Mutational analysis of a minibinder for phage protein Gp74

Target sequence: METDPIVPNTDALADKLHTDLGLKTEMGREYLRAIMPLALLMDRKQQDYGSANISLNGELGVMVRTQDKVSRISNLLKKEMQGKPAANNEPIVDSWTDLANYGVIGLLLRTGKWR

Starting binder sequence: QKYNLTEEQLESLLELFREIIKEQDDDDGALEFAKSFIKILADLGYADPDLDAEEFFEYYRNN

Structure prediction before any mutation:
């Protein structure tokens, strides 16, 4: 059952890349499967916003955005441990997704490739 | 210690903070983020580390 009708299924591409890169582990395959949709999301957001927003404050701005996502994840995990309902517009997966992409953006900034 | 942020960079960080707290629908999560943001500013020399996080959060949520 598809819950994101705009996002293509990239698992076959990830599995081919796993083979082509010579990765050996099941977790390496799952890792590649997980990051392919992240790349699509990052690219879509880049088309919408460009680079200048993040470039102004660089890694410091990325750290601020990261702290927001960590706080959302922390709060949602606390609610789950207490048996409370999660917020509707803040699924924990979305916060993990954004956090992962901010990690890569930080690397691009550090290596001079965010433009 | 104080980092050399331009006025434009500081204003952009404050605007980013404002946008983030207005997006959140859970005040507990937003307040926790505000505490982290104040710590970042204080470490950079732009805020008192003892700044009241609840007052800071409420100011920017309402403005």
């Amino acid at each position: 059952m598809e819950t994101d009708p705009i996002v293509p299924n990239t698992d076959a591409l990830a599995d081919k890349l796993h083979t082509d890169l010579g990765l050996k582990t099941e977790m390496g395959r799952e890792y590649l499967r997980a990051i392919m949709p992240l790349a699509l999301l990052m690219d879509r957001k880049q088309q919408d916003y460009g680079s200048a927003n993040i470039s102004l404050n660089g890694e410091l701005g990325v750290m601020v955005r990261t702290q927001d996502k960590v706080s959302r994840i922390s709060n949602l995990l606390k609610k789950e441990m207490q048996g409370k309902p999660a917020a509707n517009n803040e699924p924990i997966v979305d916060s993990w997704t954004d956090l992962a992409n901010y990690g890569v953006i930080g690397l691009l900034l550090r290596t001079g490739k965010w433009r | 210690q104080k980092y050399n942020l331009t006025e434009e960079q500081l204003e952009s960080l404050l605007e980013l903070f404002r946008e983030i707290i207005k997006e959140q629908d859970d005040d507990d999560g937003a307040l926790e983020f505000a505490k982290s943001f104040i710590k970042i500013l204080a470490d950079l020399g732009y805020a008192d580390p003892d700044l009241d996080a609840e007052e800071f959060f409420e100011y920017y949520r309402n403005n």

The target was Gp74 of Clostridium phage phiCTP1, from an uncultured Caudovirales phage, and the sequence may represent a single domain. Its site was mostly helical, running from hydrophobic L56, L60 and V64 to polar Q67, D68, R72, N75 and K79. The 63-residue binder covered it with its first two helices and the loop between them. All structures and binding outcomes here were computed, and none was measured. Each variant was made from the current lead, initially the starting binder, and compared with it.

In silico, mutating E to Y at binder position 8 lowered affinity. E8, in the first helix, had rested against target L56. The variant could not be placed reliably on the target, so the cause remained unclear, and it was dropped.

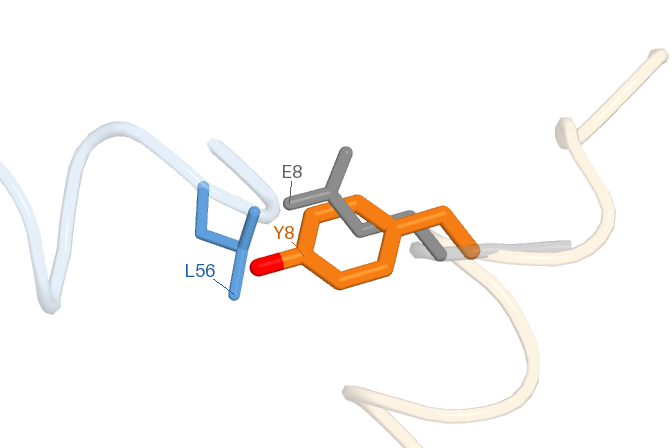
E to Y at position 8 near target L56, with the old side chain gray, the new one orange and target residues blue. Here and below, any dashes link polar atoms that lie close in one sampled model; the text goes by what most predictions agree on, which may be fewer bonds.

Combining E to K at position 8, Q to M at 24 and F to R at 33 likely made a far looser binder. Originally, E8 contacted target L56, loop residue Q24 hydrogen-bonded to target D68, and F33 in the second helix lay against target V64, Q67 and D68. No dependable complex emerged. Replacing a central ring with a charge may have been costly, but the effects were inseparable, and none of the mutations was kept.

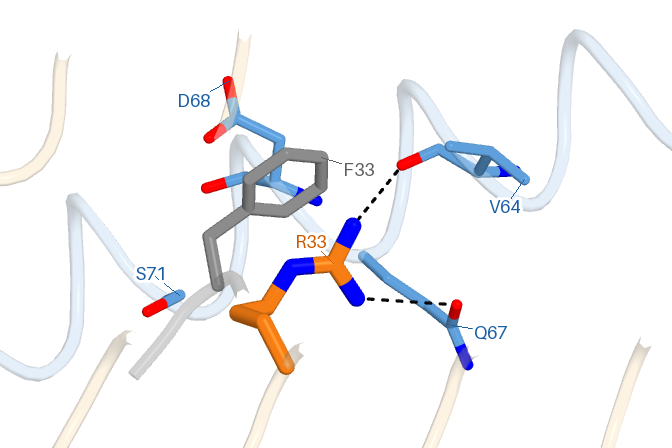
F to R at position 33, with target V64, Q67, D68 and S71.

Predicted engagement was essentially unchanged by Q to R at position 9, L to F at 16 and I to N at 40 together. In the first helix, R9 kept its hydrogen bond to the target L56 backbone, and F16 still met target V64 and R65. In the second, N40 exchanged packing on target V64 for a hydrogen bond to Q67. Binder L5 and L13 lost touch with target L60, so gains and losses may have cancelled. The lead stayed in place.

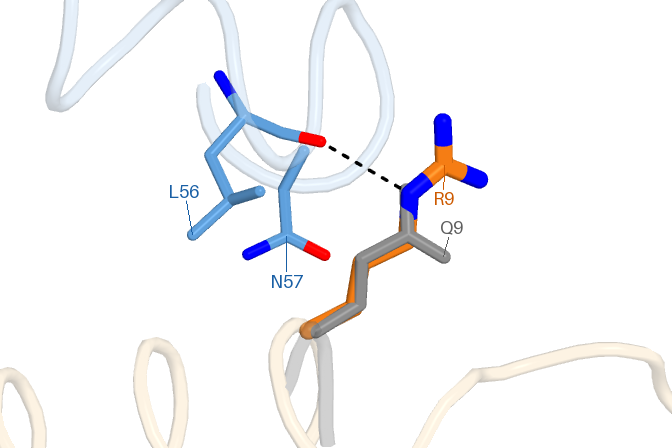
Q to R at position 9 beside target L56 and N57.

Mutating G to A at position 29 left computed affinity about the same. This loop glycine had only grazed target S71 and N75. The added methyl group reached N75, while binder Q24 lost its hydrogen bond to target D68. The mutation was not adopted.

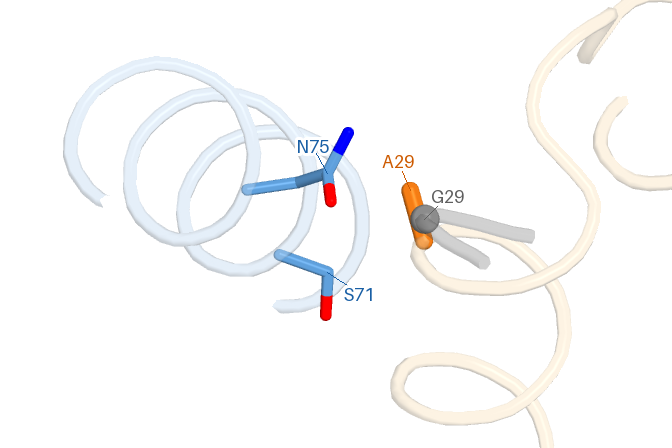
G to A at position 29, with target S71 and N75.

E to Y at position 8, L to A at 16 and D to T at 25 together likely loosened binding. Besides E8 on target L56, these altered L16 on target V64 and R65 and loop residue D25 on target N89. The binding mode became uncertain, and the variant was discarded. Because Y8 alone had been unfavorable, the result said little about the other mutations.

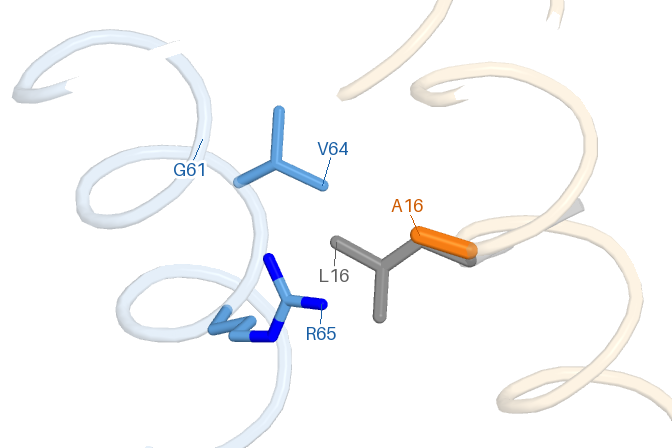
L to A at position 16, with target G61, V64 and R65.

Modelled engagement waned sharply with E to Y at position 8, D to F at 26 and F to Q at 33. Loop residue D26 had formed a hydrogen bond to target N75 and a salt bridge to K79, neither available to a phenylalanine side chain. Glutamine also removed the ring beside target V64. Either might have compounded the cost of Y8, but no reliable structure was obtained, and the variant was set aside.

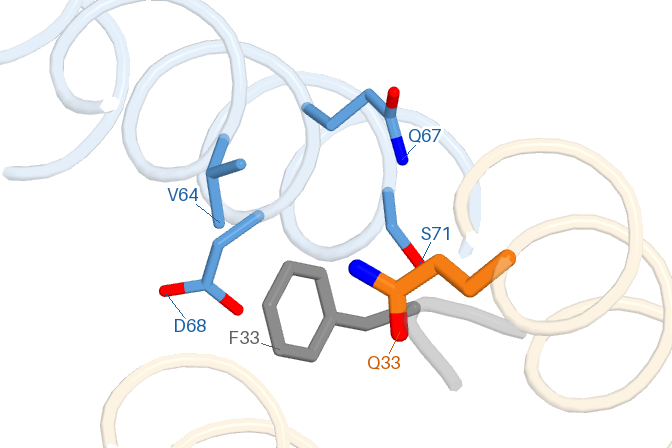
F to Q at position 33, with target V64, Q67, D68 and S71.

In silico, Q to Y at position 24 raised affinity. Glutamine had hydrogen-bonded to target D68 and leaned on R72. Tyrosine preserved both interactions, added a hydrogen bond to the D68 backbone and packed against that residue. A broad ring with a polar tip probably suited this charged surface by covering it while still hydrogen bonding. This variant became the current lead.

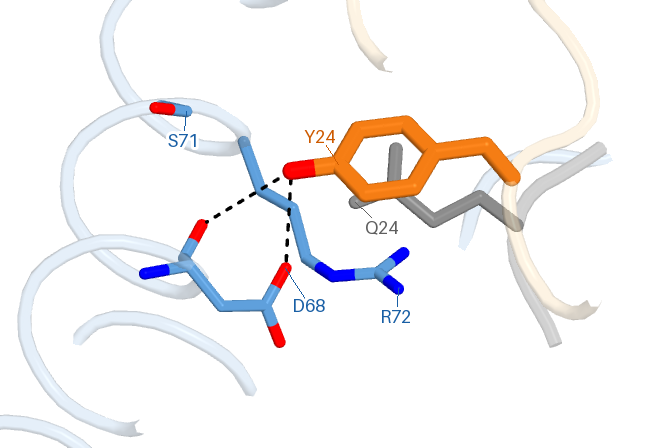
Q to Y at position 24, with target D68, S71 and R72.

D to T at position 25 likely made the binder neither tighter nor looser. In the current lead, D25 only brushed target N88 and N89, and threonine found no lasting partner. The position appeared peripheral, and D25 was retained.

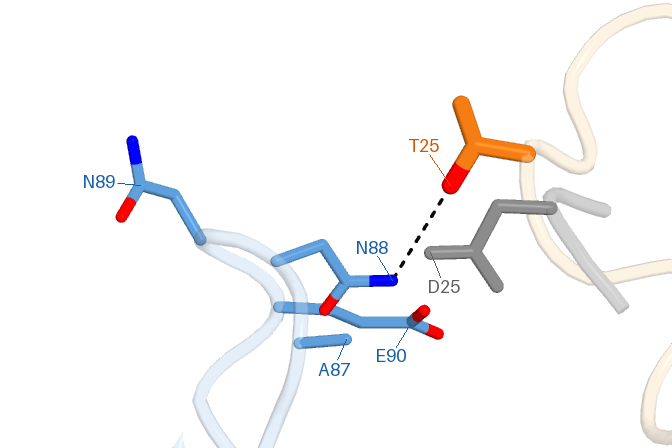
D to T at position 25 near target A87, N88, N89 and E90.

Predicted engagement intensified with I to T at position 40. Isoleucine had packed against target M63 and V64, whereas threonine kept M63 and hydrogen-bonded to Q67. Backbone hydrogen bonds also appeared from binder G29 to target S71 and from binder S36 to target Q67. With both a methyl and a hydroxyl group, threonine plausibly matched this boundary between hydrophobic and polar surface. N40 had also reached Q67, although accompanying mutations obscured its effect. T40 was carried forward.

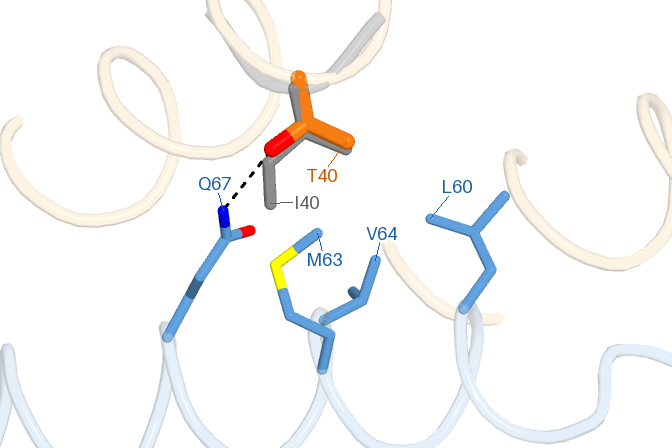
I to T at position 40, with target L60, M63, V64 and Q67.

Together, L to H at position 13, Y to D at 24 and T to V at 40 lowered computed affinity. H13, in the first helix, gained hydrogen bonds to target N57 but lost leucine's contact with V64. D24 formed a salt bridge to target R72 while placing a negative charge beside D68. V40 kept target M63 but could not hydrogen-bond to Q67. Each change offered a possible explanation, and all were rejected.

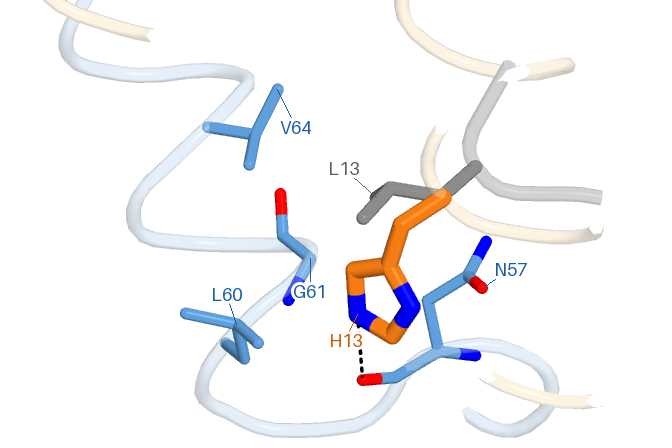
L to H at position 13, with target N57, L60, G61 and V64.

S to G at position 12 likely made a tighter binder. Serine, in the first helix, had contacted target L56 and hydrogen-bonded to N57, whereas glycine hardly reached either. Binder E8 now packed on target L56, and binder Q9 on L56 and N57. Although glycine usually destabilizes helices, removing serine may have let these neighbors settle more favorably. G12 joined the current lead.

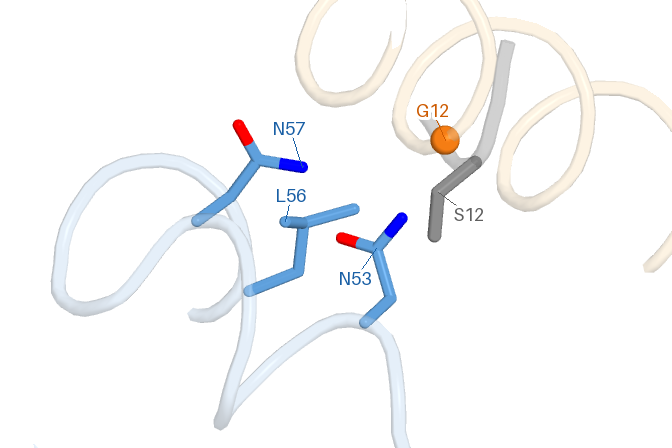
S to G at position 12, with target N53, L56 and N57.

Modelled engagement intensified with A to L at position 30, P to E at 49 and F to L at 57. These lay in the binder's second helix, a loop and the third helix, respectively, and none contacted the target consistently before or after. Elsewhere, binder L16 reached target G61, and binder D28 formed a salt bridge to target K79. Binder E23 lost its link to target R72, Y24 to the D68 backbone, and D26 to N75. These mixed changes did not explain the gain, which may have arisen within the binder's fold. All three mutations were kept.

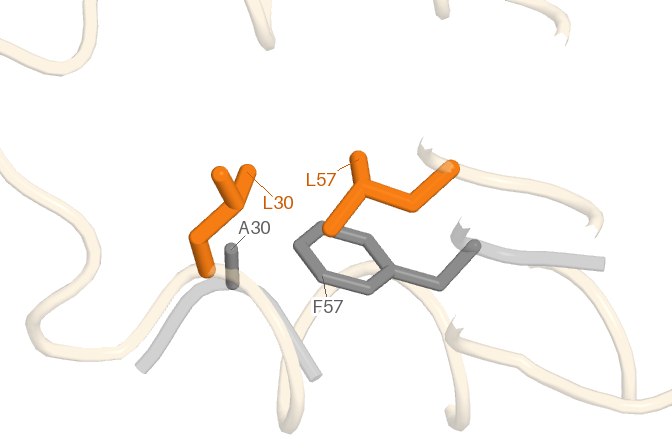
A to L at position 30 and F to L at 57, with no target residue close enough to be drawn.

In silico, F to V at position 33 lowered affinity. The ring had spanned target V64, Q67 and D68, and the residue's backbone had hydrogen-bonded to S71. Valine made only glancing contact, and binder Y24 no longer packed on target D68. A new salt bridge from binder E19 to target R65 apparently did not compensate. Together with the R33 and Q33 variants, this suggested a need for a large hydrophobic group, and F33 remained.

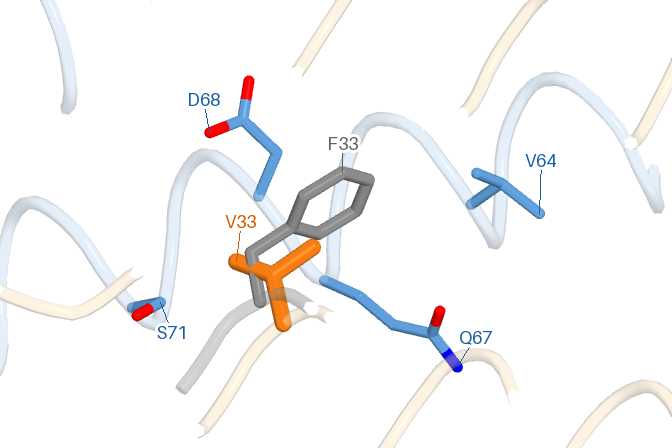
F to V at position 33, with target V64, Q67, D68 and S71.

E to D at position 32 likely left binding about as tight as before. Glutamate in the second helix had formed a salt bridge to target K78, which the shorter aspartate lost, merely skimming target S71. That ion pair therefore seemed to contribute little. The lead was unchanged.

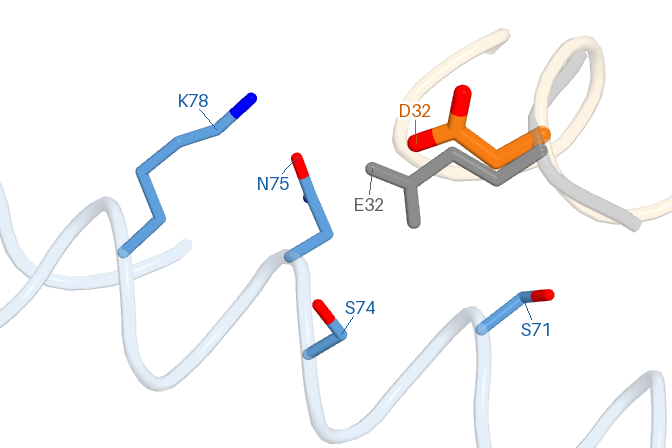
E to D at position 32, with target S71, S74, N75 and K78.

Predicted engagement waned with E to K at position 19. Glutamate in the first helix had lain loosely near target S51, N53 and R65. Lysine made no persistent contact, and binder Q9 lost its hydrogen bond to target L56 and its packing on L56 and N57. Repulsion from R65 may have shifted the helix. E19 was retained.

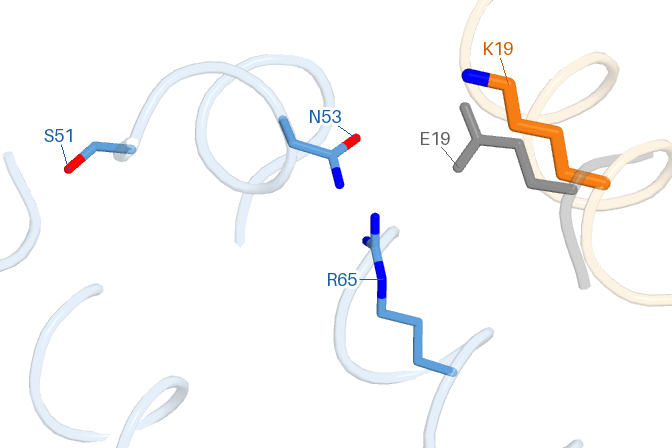
E to K at position 19, with target S51, N53 and R65.

G to R at position 12 did not appreciably alter computed affinity. Arginine packed on target L56, which glycine had scarcely reached, while binder E8 and Q9 lost their contacts with that residue. Arginine may simply have taken over their role, so small size was apparently not required here. The lead kept G12.

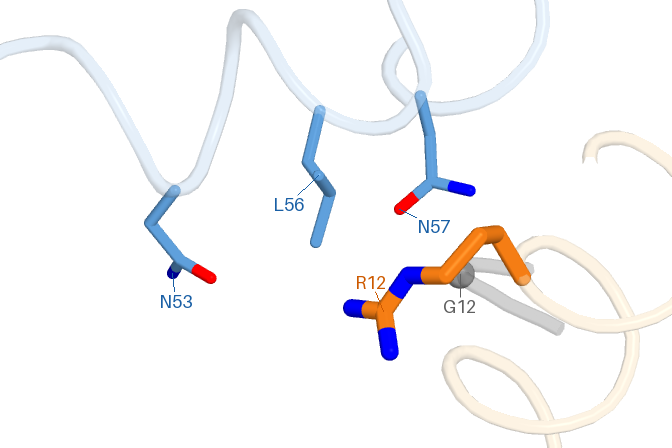
G to R at position 12, with target N53, L56 and N57.

E to Q at position 15 likely made binding neither tighter nor looser. E15, in the first helix, had only a marginal contact with target N53, and glutamine had no regular partner. Binder E8 lost contact with target L56, but neither this nor the missing charge seemed to matter much. The mutation was not kept.

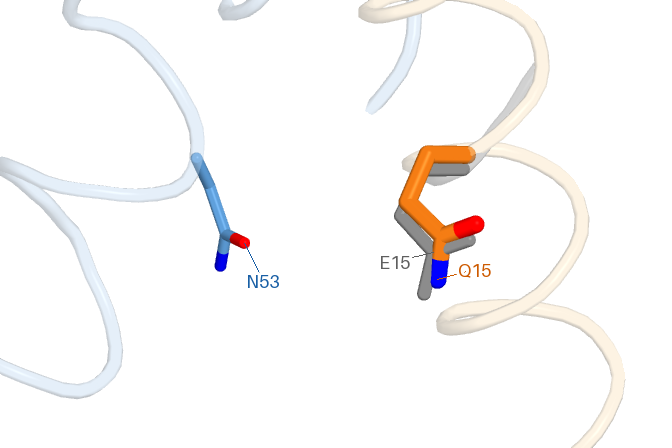
E to Q at position 15 near target N53.

The best design carried G12, Y24, L30, T40, E49 and L57. It had a confidently modelled interface and was predicted to bind far better than the starting binder.

Final binder sequence: QKYNLTEEQLEGLLELFREIIKEYDDDDGLLEFAKSFIKTLADLGYADEDLDAEEFLEYYRNN

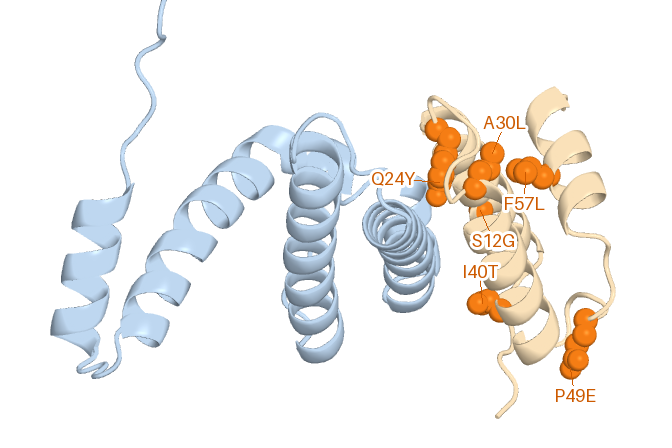
The final complex, with the target pale blue, the binder pale orange and side chains that differ from the start as orange spheres.

Overall, the predictions favored a hydrophobic binder face over target L60 and V64, supplied by L5, L13, L16, F33, F37 and L44, with E8 and Q9 against target L56. Of the hydrophobic residues, only F33 was tested alone, and the model preferred its large ring. Where the surface turned polar, side chains that could both pack and hydrogen-bond were favored: tyrosine at 24 against target D68 and R72, and threonine at 40 between target M63 and Q67. Glycine at 12 was preferred to serine, with arginine comparable, and L30, E49 and L57 helped as a group without direct contact. Acidic binder residues faced target R65, K78 and K79, although the K78 salt bridge appeared dispensable, and positions 15, 25 and 29 tolerated the changes tried. The predictions argued against tyrosine at 8, lysine at 19 near target R65 and a smaller residue at 33, and, less certainly, against a negative charge at 24 beside target D68.